The target was an N-acetyltransferase from Hyphomicrobiales, possibly a single domain of it. A nanobody was modelled against a site where loops met strands and the end of a helix.

Target sequence: MNITHEEQPAGGRYIVDIDGHVAEMTYTRKSPELISIDHTGVPDALRGKGIAQALAEFAVKQARSGGWKIIPRCSFFQAQVERHPDWQDIVSR

Starting nanobody, numbered sequentially along the chain: QWQLVESGGGLVQAGGSLRLSCTASGFTVSNYRMGWYRQTAGNEREWVAFILRSGLTLYADSVKGRFTISRDNAKNTVYLQMNSLKPEDTAVYYCAAANPGKSSLSWGQGTPVTVSS

The predicted pose of the binder on its target:
């Protein structure tokens, strides 16, 4: 699964594009040390493929390699955090 | 093992410019989130400018449009170009590098900057 990253100073998104169908996870950058994940969107054509979970795992990987924490504002990401005790080191309230 | 050495601080008149340098040893600057903090009397250390691993630059609102962070990978050095300096920019400026996967920072010794009116 190929995930791309649109990155700007104020925020960005993690993207999966399959045959023109675009799934995304969007975030706002609060500081060099903090982002909030605000929205996850998977179009109907891409449902049932584990794409939203792959985007969440990618966001956690990016936070670890970049050295920042995540505020989980998106309901999907909040649920993923609850299911992953090993993510607590990079989660902010 | 990891060392960050700042230079370029000093006394400058308001409206002037300074360029700070931070030379790293023990690691490659492009592999880590790096930037500058400053600290005034009163024990507030605040972030000023950062360059991410991707090369994206971030600035605190108080310095946007006046300060520019850059990276020279051949010299393993990060720069802070400070233009249109104001007396409120007076501080000790610290170079910092973020350790991946940890909340800790590696710090330089600091370089004092004094901006006189």
């Amino acid at each position: 699964m190929n995930i791309t990253h649109e990155e700007q100073p104020a925020g960005g998104r993690y993207i999966v594009d399959i045959d023109g169908h675009v799934a995304e996870m969007t975030y706002t950058r609060k500081s060099p040390e903090l982002i909030s994940i605000d929205h996850t969107g998977v179009p109907d054509a891409l449902r049932g493929k584990g794409i939203a979970q792959a985007l969440a795992e990618f966001a956690v990987k990016q936070a670890r390699s970049g050295g920042w924490k995540i505020i989980p504002r998106c309901s999907f990401f909040q649920a993923q955090v609850e299911r992953h005790p090993d993510w607590q080191d990079i989660v902010s309230r | 093992q990891w060392q960050l050495v700042e230079s370029g601080g000093g006394l400058v008149q308001a409206g002037g410019s300074l360029r700070l340098s931070c030379t790293a040893s023990g690691f490659t600057v492009s592999n880590y989130r790096m930037g500058w903090y400053r600290q005034t009397a009163g024990n507030e250390r605040e972030w000023v400018a950062f360059i991410l691993r991707s090369g994206l630059t971030l600035y605190a609102d108080s310095v946007k449009g006046r300060f520019t962070i850059s990276r020279d990978n051949a010299k393993n050095t990060v720069y802070l170009q400070m233009n249109s300096l104001k007396p409120e920019d007076t501080a000790v400026y610290y170079c910092a590098a973020a350790n991946p996967g940890k909340s800790s920072l590696s710090w330089g010794q600091g370089t004092p900057v004094t901006v006189s009116s």

Every structure and outcome here was computed, with a predicted complex's score, rather than an experiment, settling each comparison.

In the starting model, the target's loop residue Pro32 lay against the binder's Arg33, Trp47 and Phe50, while CDR2 covered the target's Glu7, Gln8 and Pro9. The binder's Tyr37 hydrogen-bonded to target Glu33, and its Gly101 paired backbone to backbone with target Arg64. Each mutant was made from and compared with the reference, the best design so far.

Ser54Lys/Leu58Asp scored far below the starting design. In CDR2, Ser54 had hydrogen-bonded to the target's Glu7, and Leu58 had rested against its Pro9, Arg29 and Pro32. The mutant could not be placed reliably, and the loss could not be assigned to either mutation alone.

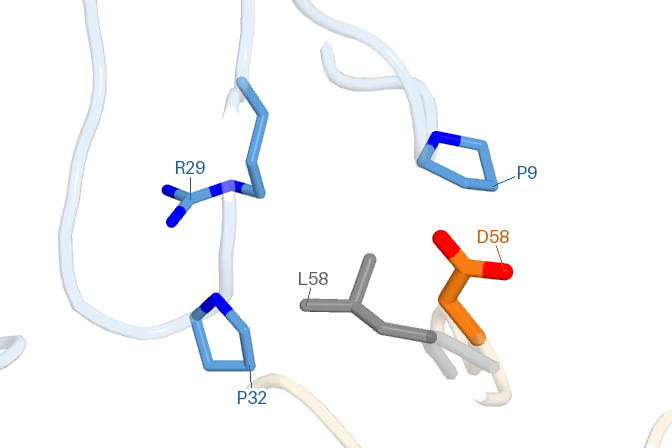
Leu58Asp is shown with target Pro9, Arg29 and Pro32, with the old side chain gray, the new one orange and the target's residues blue. Here and below, any dashes link polar atoms that lie close in one sampled model; the text follows the consensus of the predictions, so the two can differ.

With Leu56Arg/Pro100Tyr, predicted binding was much weaker. Leu56 in CDR2 had lain across the target's Glu7, Gln8 and Pro9, whereas Pro100 in CDR3 had only grazed its Arg64 and Ser65. No dependable complex emerged, perhaps because a nonpolar contact became charged, a loop lost proline's rigidity, or both.

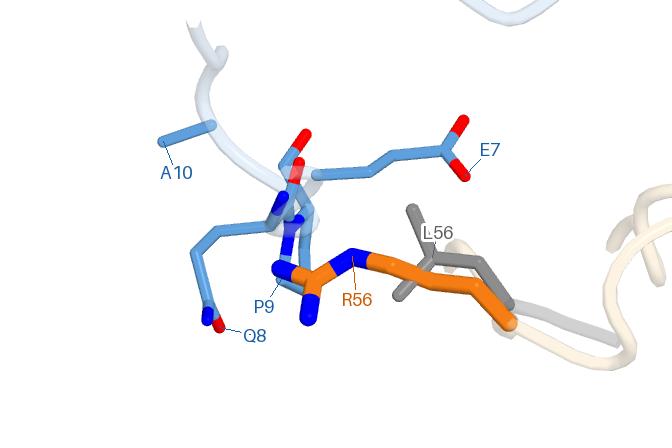
Leu56Arg is overlaid on the reference pose beside target Glu7, Gln8, Pro9 and Ala10.

Arg33Trp/Leu56Arg was far inferior by the score. Arg33 in CDR1 had hydrogen-bonded to the target backbone at Pro32, Gly66 and Gly67. Tryptophan lacks arginine's spread of hydrogen-bond donors, which may explain the uncertain docking, although the Leu56 contact was altered too.

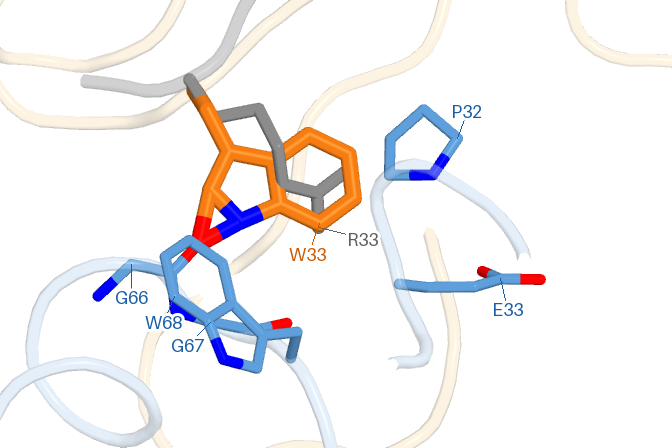
Arg33Trp appears with target Pro32, Glu33, Gly66, Gly67 and Trp68.

Leu56Asp/Leu58Gly had much lower predicted affinity. Both leucines had leaned on the target's Pro9, and without them the model found no convincing arrangement. A short carboxylate and a residue without a side chain probably offered too little nonpolar surface.

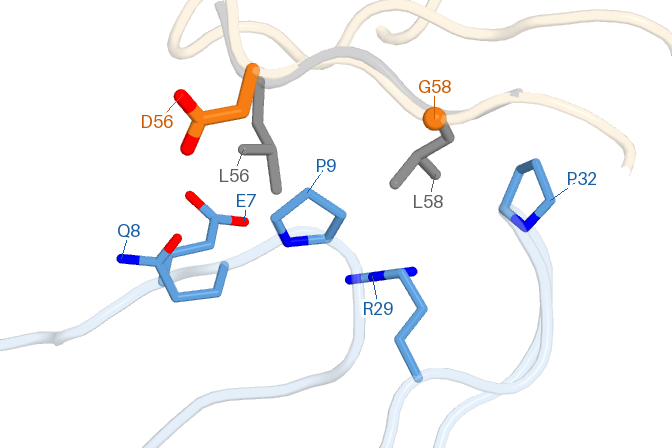
Leu56Asp/Leu58Gly is overlaid on the reference pose with target Glu7, Gln8, Pro9, Arg29 and Pro32.

The single mutation Pro100Glu scored below the reference. The proline's contact with target Arg64 and Ser65 had been marginal, yet the mutant's placement became unreliable. Proline may have helped shape CDR3, holding the adjacent Gly101 in position for its backbone hydrogen bond.

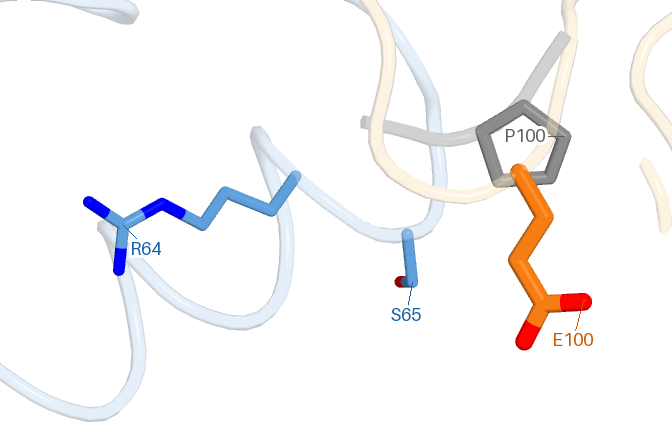
Pro100Glu is drawn beside target Arg64 and Ser65.

For Thr57Leu, predicted binding was stronger, and this mutant became the reference. The CDR2 position only brushed the target's Pro9 with either side chain. Leucine is larger and less polar than threonine, but the contacts at this position did not explain the gain.

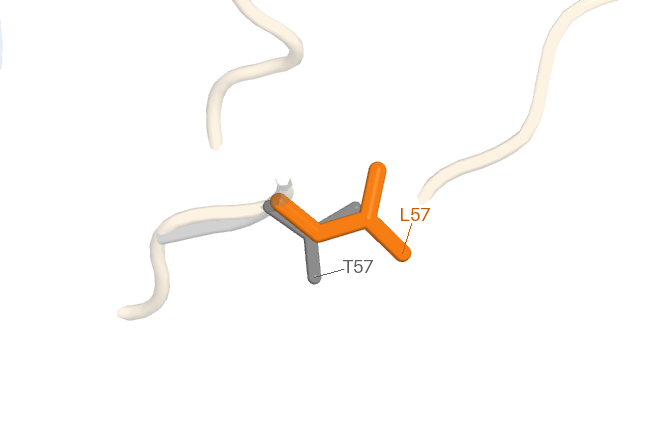
Thr57Leu is shown with no target residue near enough to draw.

Arg33Lys/Leu56Phe scored far below the new reference. Lysine kept the positive charge, but its single amino group may have been unable to bridge the target backbone as arginine had. Phenylalanine also put a bulky ring where leucine had fitted against target Glu7, Gln8 and Pro9. Either could have accounted for the poorly defined complex.

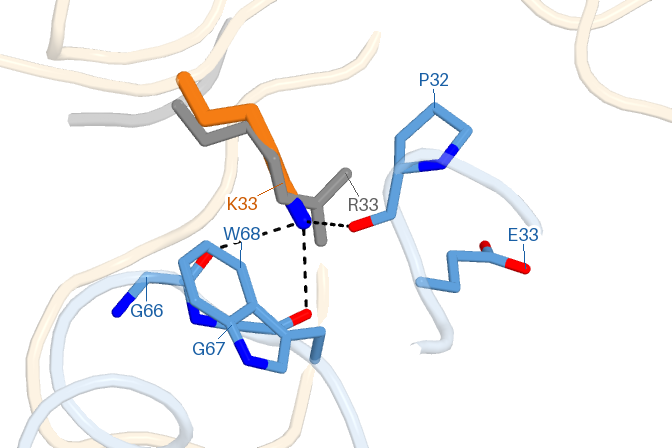
Arg33Lys is shown among target Pro32, Glu33, Gly66, Gly67 and Trp68.

With Phe50Tyr/Ser54Gln, predicted affinity was much lower. Phe50 in CDR2 had pressed against the target's Pro32, and Ser54 had bonded to its Glu7. The added hydroxyl or the longer glutamine may have fitted poorly, but there was no trustworthy pose to distinguish these possibilities.

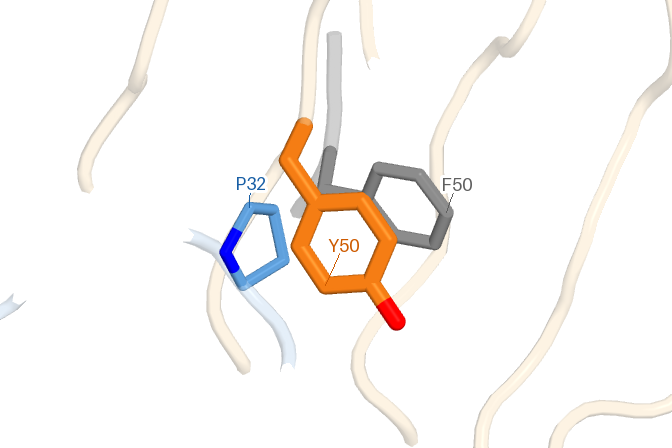
Phe50Tyr appears next to target Pro32.

Arg53Asn/Leu58Trp proved far inferior by the score. Arg53 in CDR2 had touched and hydrogen-bonded to Ser65 in the target's helix, while Leu58 had sat among target Pro9, Arg29 and Pro32. The mutant's position was unresolved. Crowding by tryptophan was one plausible cause, though untested on its own.

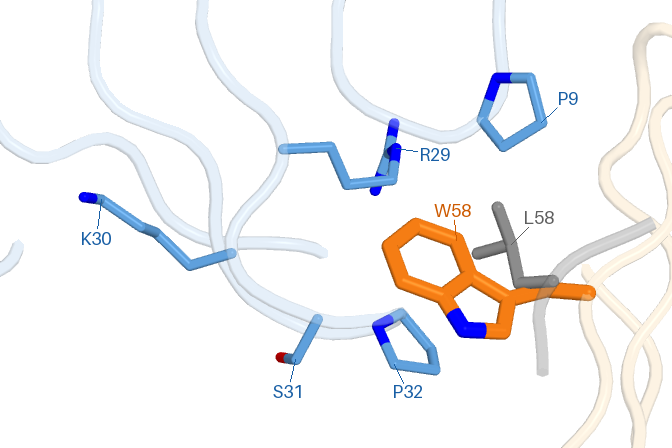
Leu58Trp is drawn with target Pro9, Arg29, Lys30, Ser31 and Pro32.

Leu56Asp/Leu57Thr gave much weaker predicted binding. It undid the earlier gain at position 57, near target Pro9, and replaced the leucine lying on target Glu7 with an acid. Lost packing and charge repulsion could both have contributed to the absence of a credible pose.

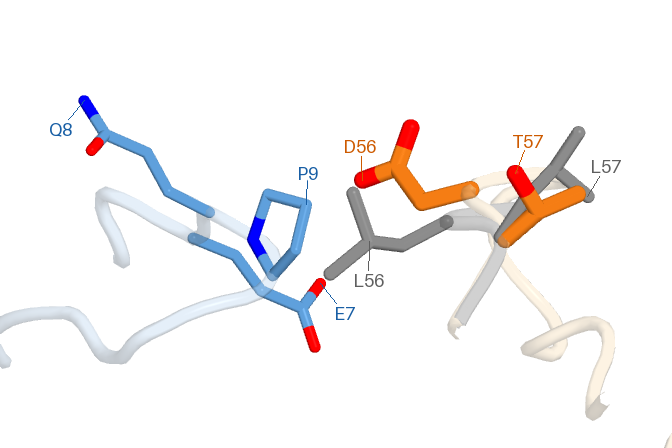
Leu56Asp/Leu57Thr is overlaid on the reference pose near target Glu7, Gln8 and Pro9.

Phe50Leu alone scored far below the reference. Once the ring against the target's Pro32 was gone, the nanobody no longer docked with confidence. Aromatic faces pair well with proline rings, and the result suggested that nonpolar character alone was insufficient here.

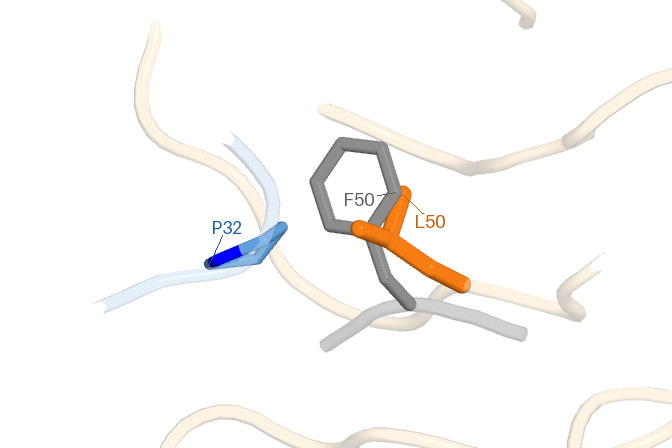
Phe50Leu is shown beside target Pro32.

Leu57Val was inferior by the score. Both side chains made only glancing contact with target Pro9, so the interface offered no clear explanation. Valine and threonine both branch at the beta carbon and both ranked below leucine, hinting at an effect on local conformation.

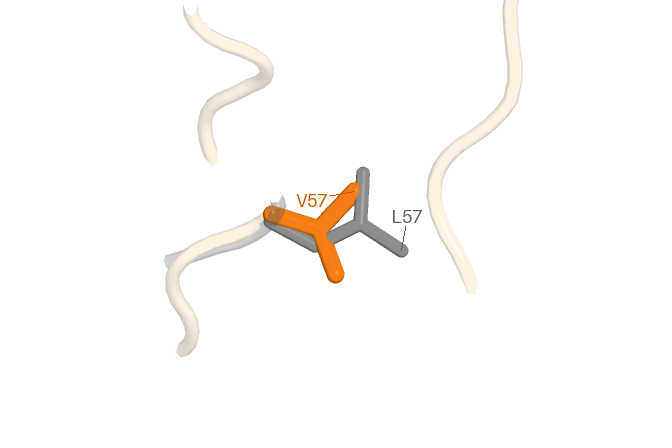
Leu57Val appears with no target residue within drawing distance.

For Arg33Ile/Leu52Ala, predicted affinity was far lower. Isoleucine's side chain could not replace arginine's hydrogen bonds to the target backbone, a likely reason that no reliable complex formed in the model. Leu52 in CDR2 had only skimmed target Glu7 and Arg29, but shortening it may also have mattered.

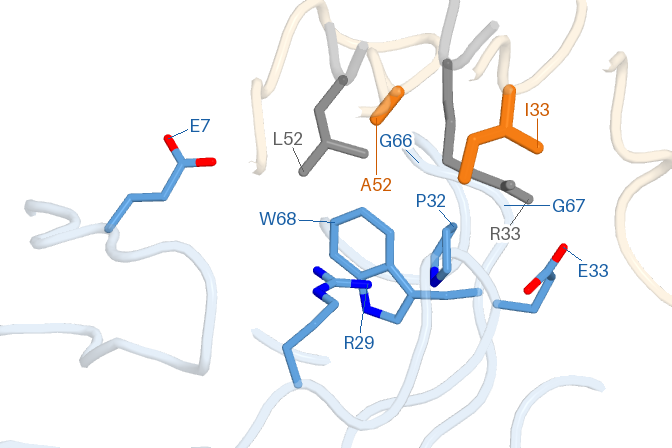
Arg33Ile/Leu52Ala is shown with target Glu7, Arg29, Pro32, Glu33, Gly66, Gly67 and Trp68.

Tyr32His/Asn99Ala scored above the reference and replaced it, with Thr57Leu retained. Neither binder position, 32 in CDR1 or 99 in CDR3, made lasting contact with the target before or after. The binder's Arg33 even lost its hydrogen bond to the backbone of target Pro32, so the contacts left the improvement unexplained.

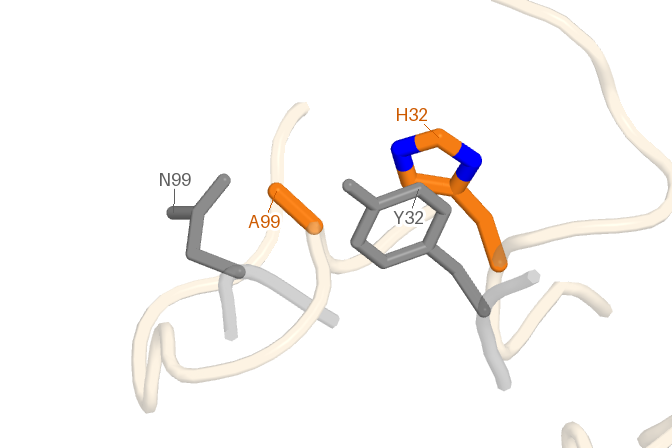
Tyr32His/Asn99Ala is shown with no target residue close enough to include.

Arg53Ser/Leu58Asp gave much stronger predicted binding and was carried forward. Ser53 gave up arginine's hydrogen bond to the backbone of target Ser65, and Asp58 kept leucine's contact with target Pro9 but not those with Arg29 and Pro32. Elsewhere, the binder's Arg33 regained its bond to the target's Pro32 backbone, and Phe50 came to rest against target Arg29.

The smaller side chains may have let the nanobody settle more favorably, and aspartate may have suited the positive charge of target Arg29, although no salt bridge was seen. Leu58Asp had fared badly alongside Ser54Lys in the starting design, so either that partner caused the loss or aspartate's effect depended on context.

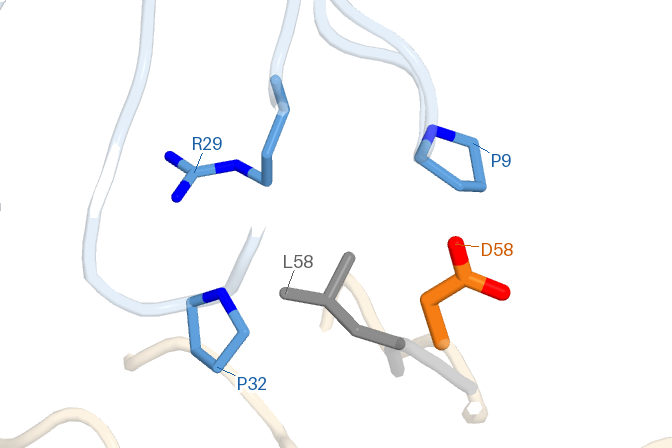
Leu58Asp is drawn with target Pro9, Arg29 and Pro32.

Arg33Leu/Leu57Val scored far below that reference. It removed the arginine that bonded to the target backbone at Pro32, Gly66 and Gly67, and the binding orientation became uncertain. Valine, at the position bordering target Pro9, had already been unfavorable alone, so both mutations probably contributed.

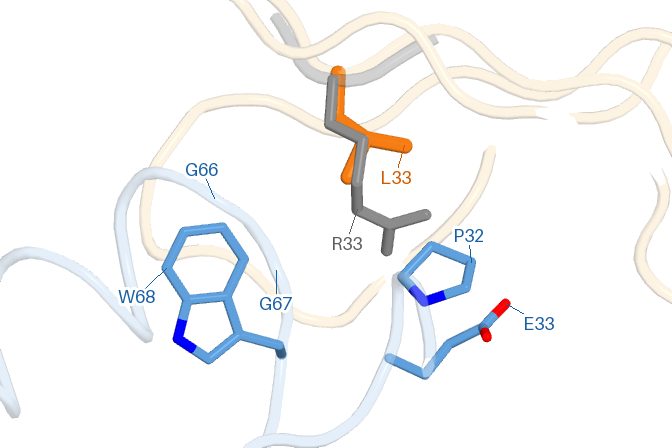
Arg33Leu is overlaid on the reference pose with target Pro32, Glu33, Gly66, Gly67 and Trp68.

The best design overall carried Tyr32His/Arg53Ser/Thr57Leu/Leu58Asp/Asn99Ala. It scored far above the start, and its interface was predicted with confidence.

Final sequence: QWQLVESGGGLVQAGGSLRLSCTASGFTVSNHRMGWYRQTAGNEREWVAFILSSGLLDYADSVKGRFTISRDNAKNTVYLQMNSLKPEDTAVYYCAAAAPGKSSLSWGQGTPVTVSS

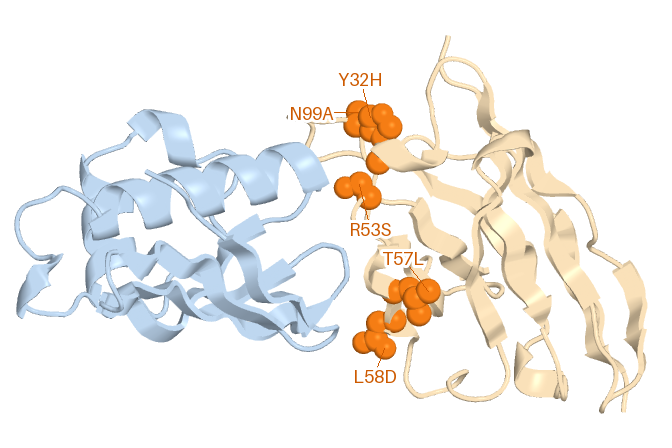
The whole final complex is shown with the target pale blue, the binder pale orange and the side chains that differ from the start as orange spheres.

The predictions favored a binder that surrounded the target's Pro32 with the aromatic rings of Trp47 and Phe50 and used Arg33 to hydrogen-bond to the target backbone. A second patch set the nonpolar Leu56 across target Glu7, Gln8 and Pro9, with the small, polar Ser54 bonding to Glu7. The binder's Tyr37 and Gly101 kept their hydrogen bonds to target Glu33 and Arg64, and its Leu52 lay against target Trp68. At the margins, the scores preferred leucine at 57 and proline at 100. Ser53 with Asp58, and His32 with Ala99, were supported only as pairs.

The clearest things to avoid, by these predictions, were leucine in place of the ring at 50, threonine or valine at 57, and glutamate at 100. Every mutant that replaced Arg33, Ser54 or Leu56 also scored far lower. Each of those carried a second mutation, but together with the modelled contacts they favored keeping arginine at 33, a small hydrogen-bonding side chain at 54 and leucine at 56.